The target was a GAF domain-containing protein from Paenibacillus.

Target sequence: MKDIIDSLKHFKLTKEIRTLLTQIHPMNKRQSDLYNVFKKLYDSELIGDQELFSLQTRLSLSHYCMTMEEKLNGLLCGAYLFEEDEKRLWFGAGPSIPDGYKEYSHGLDVKMDIPGGAEEPIYLRNTLIVSNIERGEDIVTLNHKKEMMADGFKSYCCTPLEYQGKMIGHTVLFSDQLRDFSGSEIDMFQDHRNQIEKRLSQIKDEIIFILKKSQ

Starting binder: KRKEDIVDLIKELIEAIDASPKDNKKFHIDVAELLIDAFKRYIKKNPDDDEINKLLKEMIKYLEDKIKKLKEE

In silico complex, binder last:
């Protein structure tokens, strides 16, 4: 209740926010065509700021993940936003990620995803490589591990999105093969991440607001 | 004339939605749900806009049927 009221008070789709979203990642032709129709609906007042912002956000994050997948063959990219107050990861995009994993991971309470006695999962602060989900170190809870395996994943690499010392999100590359991720692959993944961290940090709360409204 | 412009825009929207890759149906369900919510909000805020509201109600029904079909695939 209070979070909804506060979000309504703060959310406005300004020209500045729209500009920031176009700078996260350019859309492909089909995404651009769909966005252009949404912009016309917006100009006709049939949809509001939230709908245009939500579409633009989903298209931009989806294209960001697709571009990463194009750079690294055979990998499935996902991107999440981190809600600091609730300690939750909200699914932003994962164009090739199976629906089962999207449903499991959307709104994931990271405090409940800790194997053992740590205060937070190590994946929030560290780039991690898990070359073998089934037999590797326990990075996540058993239930999370079982969900990954049920979705056909055998390995992954993940890295936090951080800006000026703040955790803003999390990205992951899944594989259906046992896989060692090379140093050059990790560098490429981190360089791609670095391109969006500042821009995402500037609009994180607005993005989380719309990601939560879908539920 | 305004109604005609909105009808043309709705047709363009349907074409843009249908032109997408079939393997991204969850995205299209999300888009349709966004539109349904937006159109319901417009109708609530603009109760006297009878011609546009009738068109939006028809579009809501179309989008709901499309979501149902996509979930059945």
């Amino acid at each position: 209740m209070k979070d909804i009221i506060d979000s309504l008070k703060h959310f406005k789709l300004t020209k500045e926010i729209r500009t920031l979203l176009t700078q996260i990642h350019p859309m492909n032709k089909r995404q651009s065509d769909l966005y252009n129709v949404f912009k016309k609906l917006y100009d006709s007042e049939l949809i509001g700021d939230q709908e245009l912002f939500s579409l633009q956000t989903r298209l931009s994050l989806s294209h960001y993940c697709m571009t990463m997948e194009e750079k690294l063959n055979g990998l499935l990219c996902g991107a999440y936003l981190f809600e600091e107050d609730e300690k939750r990861l909200w699914f932003g995009a994962g164009p090739s990620i199976p629906d089962g994993y999207k449903e499991y991971s959307h709104g994931l309470d990271v405090k409940m995803d800790i194997p053992g006695g740590a205060e937070e999962p190590i994946y929030l602060r560290n780039t991690l490589i898990v070359s073998n989900i089934e037999r590797g170190e326990d990075i996540v809870t058993l239930n999370h591990k079982k969900e990954m395996m049920a979705d056909g994943f055998k390995s992954y690499c993940c890295t936090p999105l951080e800006y000026q010392g703040k955790m803003i999100g999390h990205t992951v590359l899944f594989s259906d093969q046992l896989r060692d991720f090379s140093g050059s692959e990790i560098d490429m993944f981190q360089d791609h991440r670095n391109q969006i961290e500042k821009r995402l940090s500037q609009i994180k709360d607005e993005i989380i607001f719309i990601l939560k409204k879908s539920q | 004339k305004r109604k005609e412009d909105i009808v043309d825009l709705i047709k363009e929207l349907i074409e843009a939605i249908d032109a997408s890759p079939k393997d991204n149906k969850k995205f299209h369900i999300d888009v349709a749900e966004l539109l349904i919510d937006a159109f319901k909000r417009y109708i609530k805020k603009n109760p006297d806009d009878d011609e546009i509201n009738k068109l939006l109600k028809e579009m809501i029904k179309y989008l709901e049927d499309k979501i149902k079909k996509l979930k059945e695939e």

Every structure and binding outcome here was predicted, and none was measured.

The first mutant changed the binder's E to K at position 12, L to V at 13 and A to N at 38. E12 had touched target V37 and formed a salt bridge with K40, L13 had rested on target V37, F38 and L41, and A38 on target I47 and E51. Honestly, in the prediction it looked like a large step backward from its parent, the best design so far. No reliable pose emerged, though placing lysine near target K40 may have contributed.

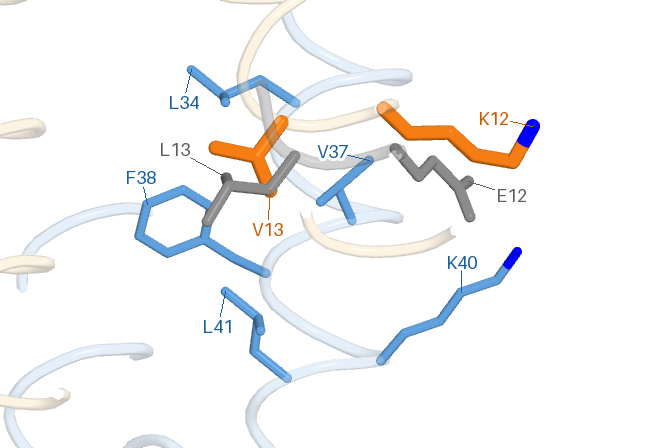
L to V at 13 and E to K at 12 near target V37, F38, K40 and L41, with old side chains gray, new ones orange and target residues blue. Throughout, dashed lines are the polar contacts of just the one model drawn; the description keeps to bonds found in a majority of the models.

Next came I to V at position 6, F to Y at 27 and F to Y at 39. I6 had lain against target L46, F27 against target L34, R58 and L59, and F39 had grazed target L46 and I47. With these swapped in, the design ended up a much weaker predicted binder. V6 kept its contact, Y27 retained only target L59, and Y39 brushed target L41. A hydroxyl may have suited the largely nonpolar site at 27 poorly, but that edit was not isolated.

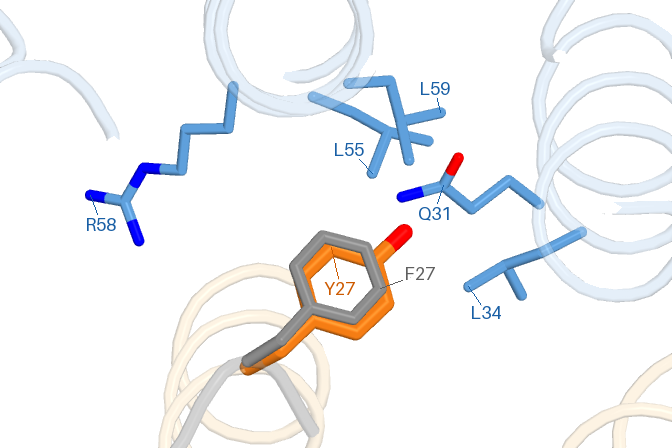
F to Y at 27, beside target L34, R58 and L59.

Another mutant changed F to W at position 27, A to K at 38 and R to Y at 41, all in the second helix. F27 had met target L34, R58 and L59, while A38 sat on target I47 and E51, the latter also R41's salt-bridge partner. The predicted effect on binding was strongly negative. The binder could not be placed with confidence, so crowding and loss of the charge pair remained guesses.

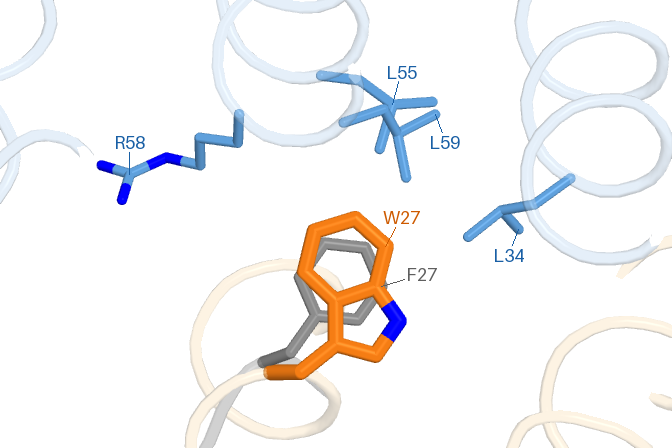
F to W at 27, laid onto the parent's pose near target L34, L55, R58 and L59.

The starting design then received L to I at position 9 and N to D at 24. L9, in the first helix, had leaned on target K40 and L41, while N24, in the loop, had no stable partner. Against the parent, this mutant won on predicted affinity by a wide margin. I9 kept the same neighbors, D24 formed a salt bridge with target K102, and binder K26 gained packing against target F91 and K102 and a hydrogen bond to S214. The new charge pair plausibly anchored the loop, although the edits were not separated. Both were carried forward.

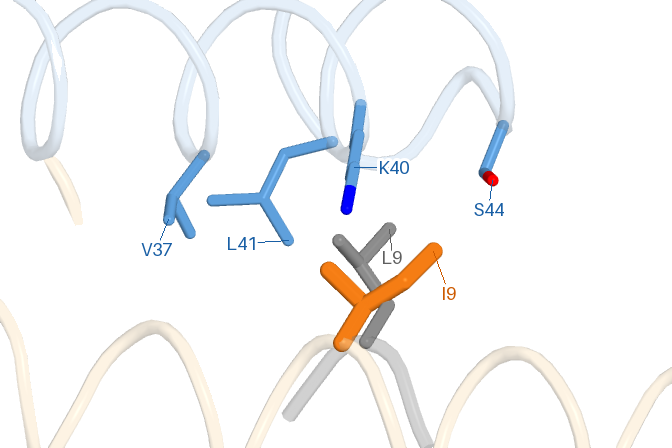
L to I at 9, beside target V37, K40, L41 and S44.

L to A at position 35 shortened a second-helix side chain that had rested on target F38. Should the binder carry this edit, its affinity was predicted to fall. A35 hardly reached the ring, and binder L13 lost target L41. New packing elsewhere apparently did not make up for the missing hydrophobic bulk.

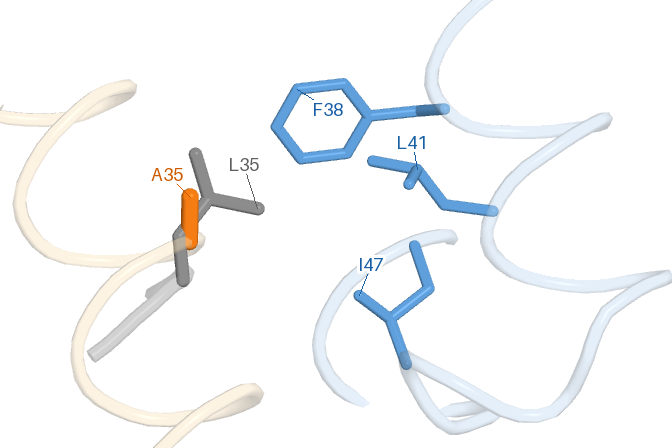
L to A at 35, near target F38, L41 and I47.

F to I at position 39 replaced a ring that had only skimmed target L46 and I47. Honestly, the modelled mutant looked like a major step backward. I39 had no lasting target contact, binder F27 lost target L34, and binder L34 lost target S54. The faint original contacts did not explain so large a loss; the ring may have supported the binder's own helix packing.

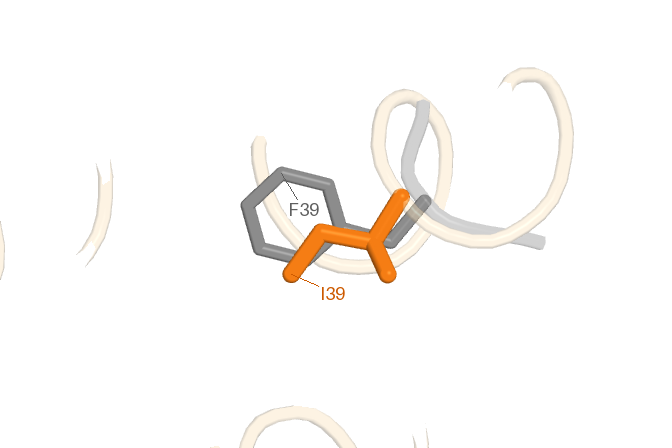
F to I at 39, with the parent laid onto the mutant's pose.

The next mutant combined P to V at position 21, D to E at 24 and E to T at 33. D24 had paired with target K102, whereas P21 had only brushed target R30, and E33 target K213 and Q215. These swaps left a weaker predicted binder. V21 settled against target R30, but neither E24 nor T33 held a partner. Since glutamate kept the charge and still lost the salt bridge, side-chain length may have mattered at 24.

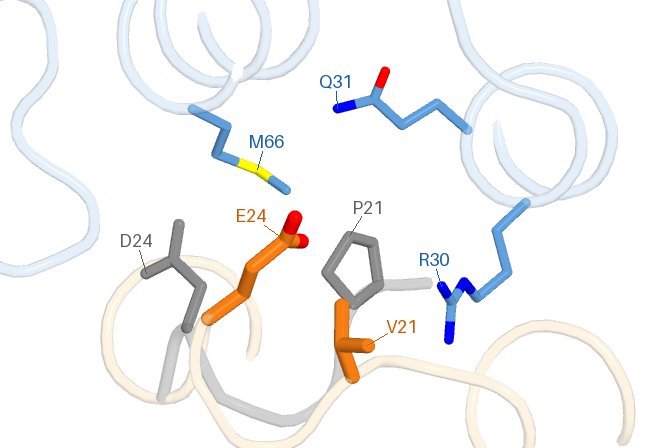
D to E at 24 and P to V at 21 near target R30, Q31 and M66, with the parent laid onto the mutant's pose.

A to L at position 19 came with D to A at 24. A19 had made a backbone hydrogen bond to target R30, and D24 the salt bridge to target K102. The computed effect on binding was negative. L19 only grazed target R30 and A24 found no partner, so either lost polar interaction could have been responsible.

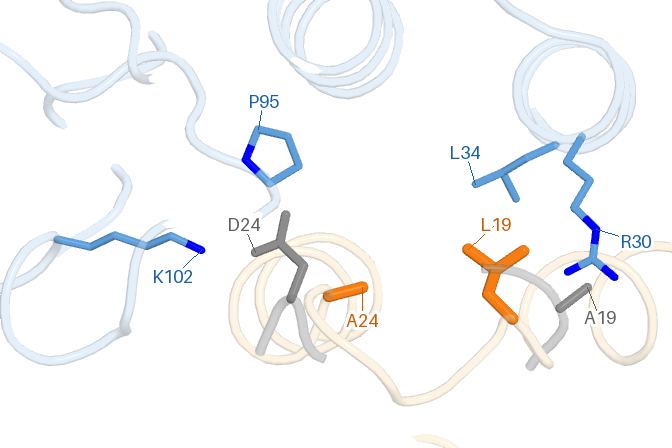
D to A at 24 and A to L at 19, near target R30, L34, P95 and K102.

R to A at position 2, I to V at 6 and D to I at 30 followed. R2 had skimmed target S44, I6 had touched target L46, and D30 had formed a salt bridge with target R58 and a hydrogen bond to S214. Against the parent, the mutant lost heavily on predicted affinity. A2 lost contact and V6 kept it. I30 still lay against target R58 but could supply neither polar interaction, a likely part of the cost.

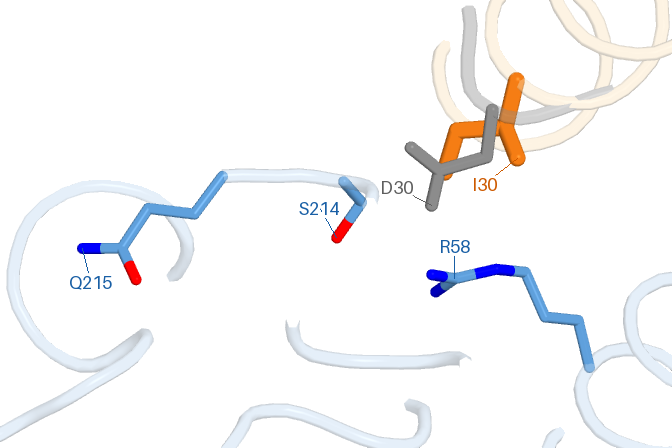
D to I at 30, beside target R58, S214 and Q215.

I to D at position 9 was paired with D to Q at 30. I9 had covered target K40 and L41, and D30 had engaged target R58 and S214. Should the binder carry both edits, its affinity was expected to fall sharply. D9 kept only target K40, and Q30 scarcely reached its former partners. The pair probably sacrificed both hydrophobic burial and charge attraction.

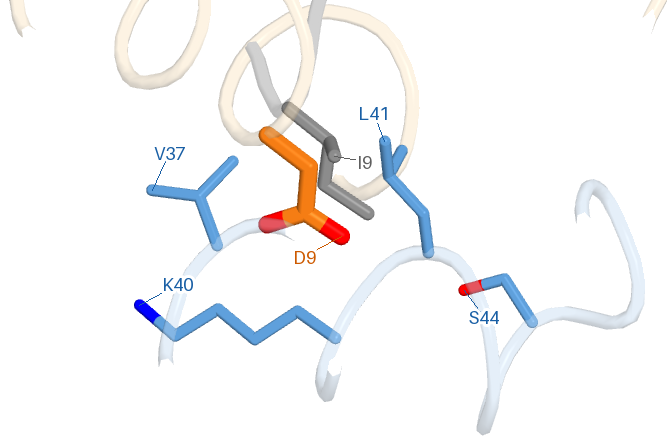
I to D at 9, beside target V37, K40, L41 and S44.

The second helix then took L to R at position 34, L to S at 35 and R to M at 41. The old residues had engaged target S54, F38 and E51, respectively. Honestly, this looked like a long step backward in predicted binding. R34 merely brushed target E51 and S214, S35 hardly met target F38, and M41 lost the salt bridge. Serine echoed the earlier alanine at 35, though any of the edits could have contributed.

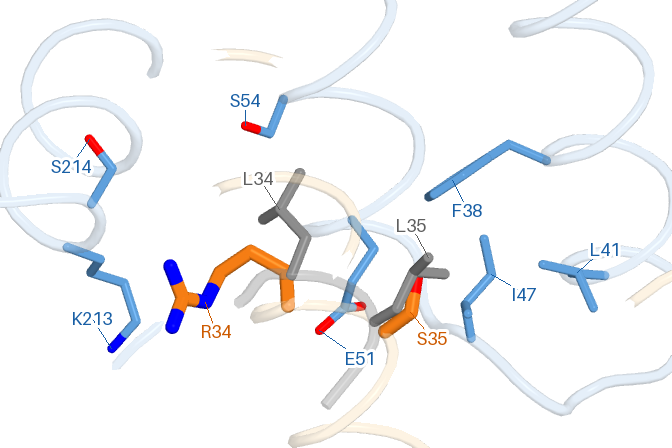
L to R at 34 and L to S at 35, near target F38, E51, S54 and S214.

D to N at position 24 and A to E at 38 altered the partner of target K102 and the small residue against target I47 and E51. With these swapped in, the design ended up a far weaker binder in the prediction. The pose shifted, N24 met target M66, and binder L13 lost target F38 and L41. E38 sat close to target E51, suggesting repulsion on top of the missing salt bridge.

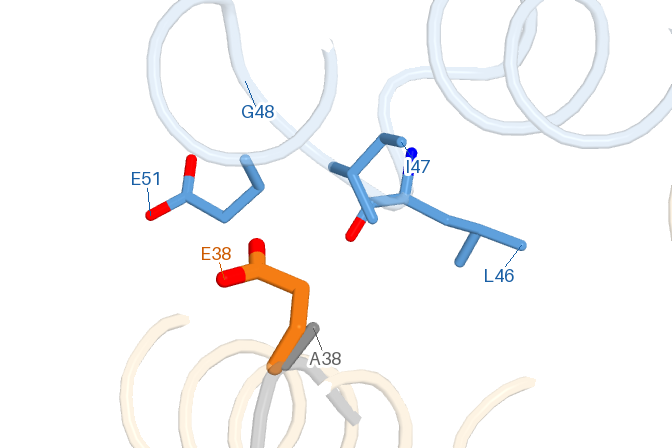
A to E at 38 near target L46, I47, G48 and E51, with the parent laid onto the mutant's pose.

Another mutant carried I to L at position 9, K to M at 25 and L to I at 34. I9 had touched target K40 and L41, K25 target D99, and L34 target S54. The predicted effect on binding was positive. L9 and M25 kept those partners, while I34 reached target E51, S54, L55 and R58, although binder L35 lost its packing on target F38. Broader packing at 34 may have helped, but no edit could be credited alone. All three passed into the new parent.

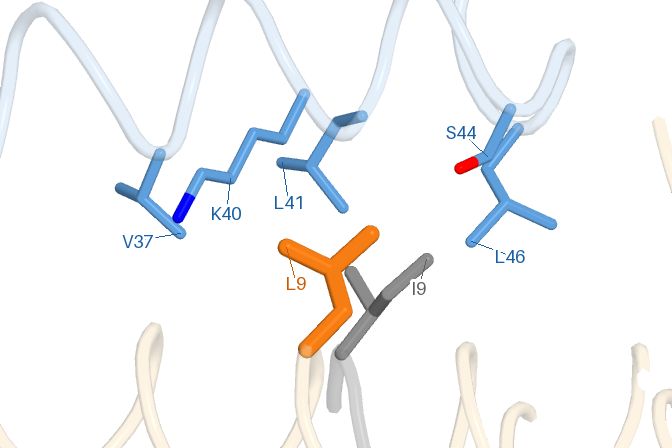
I to L at 9, beside target K40, L41, S44 and L46.

A to I at position 16 and P to F at 21 enlarged residues that had rested on target L34 and R30, respectively. Against the parent, this mutant lost on computed affinity. I16 reached target D33, L34 and V37, but F21 held no contact and binder L13 lost target L41. Extra bulk may have unseated the first helix, or removing proline may have loosened the loop.

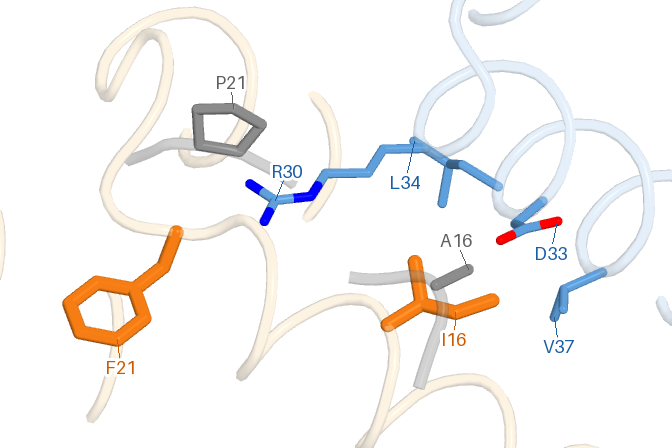
A to I at 16 and P to F at 21, near target R30, D33, L34 and V37.

Next were L to I at position 13, D to V at 23 and A to K at 38. L13 had sat on target V37 and L41, D23 had grazed target P95, and A38 had met target I47 and E51. Should the binder carry these edits, its affinity was predicted to drop steeply. There was no trustworthy pose to explain why, though the result fitted the earlier losses involving larger residues at 38.

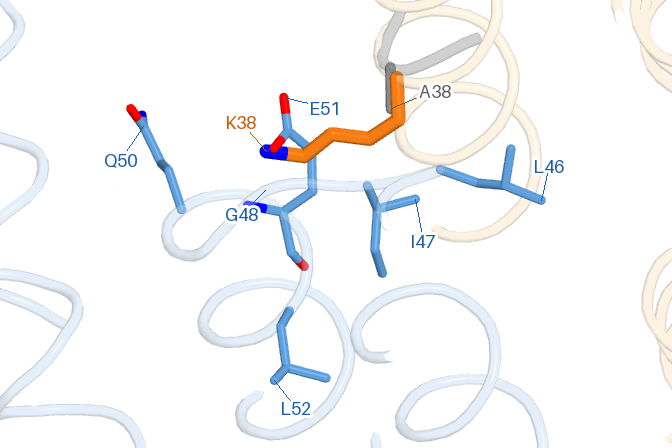
A to K at 38, laid onto the parent's pose near target L46, I47 and E51.

S to Q at position 20 lengthened a loop residue that had only just reached target R30. Honestly, the mutant looked like an improvement in predicted binding. Q20 lay against target R30 and L34 and hydrogen-bonded to the R30 backbone, while binder M25 and K26 gained backbone hydrogen bonds to target D99. Glutamine's reach and amide probably secured the loop, even though binder D24 now sat near the like-charged target D99. This mutant became the parent.

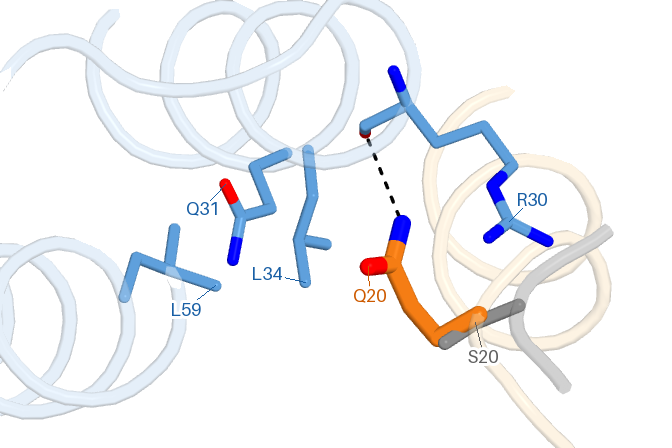
S to Q at 20, beside target R30, Q31, L34 and L59.

L to Q at position 9 came with A to Y at 38. L9 had covered target K40 and L41, and A38 target I47 and E51. The swaps produced a much weaker predicted binder. Q9 traded its packing for a hydrogen bond to target S44, and Y38 met target L46, I47 and E51 and bonded to the E45 backbone. The backbone bonds to target D99 disappeared. The new interactions apparently could not repay those lost.

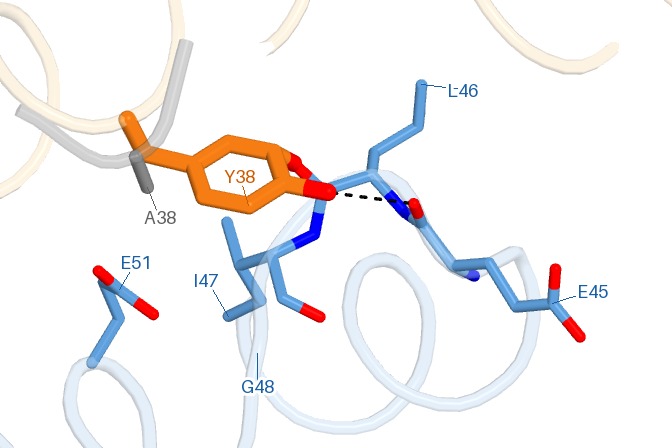
A to Y at 38, near target E45, L46, I47 and E51.

The best design overall carried S to Q at position 20, N to D at 24, K to M at 25 and L to I at 34, with leucine restored at 9. It was predicted to bind far better than the start, with a confidently modelled interface.

Final binder: KRKEDIVDLIKELIEAIDAQPKDDMKFHIDVAEILIDAFKRYIKKNPDDDEINKLLKEMIKYLEDKIKKLKEE

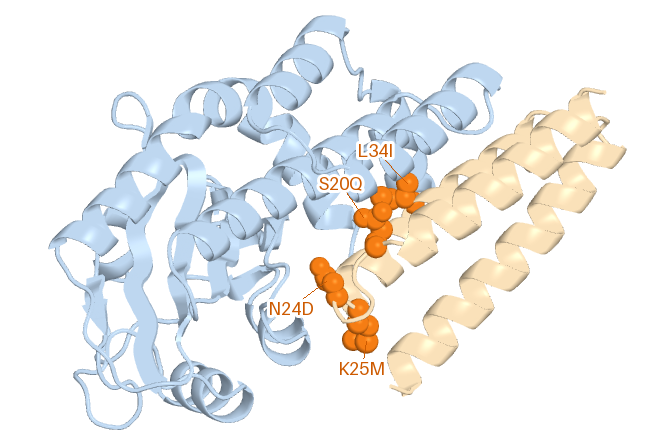
The final complex, with the target pale blue, the binder pale orange and side chains that differ from the start as orange spheres.

The predictions favored a hydrophobic center, with binder I6, L9, L13, V31 and L35 covering target V37, F38, L41 and L46, and binder F27 on target L34 and L59. Leucine and isoleucine both served at position 9, and isoleucine at 34 accompanied a gain. Single edits supported keeping leucine at 35 and phenylalanine at 39, despite the latter's slight contact.

Around that center, they favored complementary charges: binder E12 with target K40, D24 with target K102, D30 with target R58, and R41 with target E51. Every mutant that replaced D24 fared worse, though each carried other edits. Glutamine at 20, reaching the target R30 backbone, was the only gain traced to a single edit.

The predictions disfavored mutants with polar residues at binder position 9, branching next to the backbone at 13, larger rings at 27, or asparagine, lysine, glutamate or tyrosine in place of alanine at 38. Those warnings all came from combined edits, but together they pointed toward preserving the helices' close fit and salt bridges while adding well-placed polar contacts from the loop.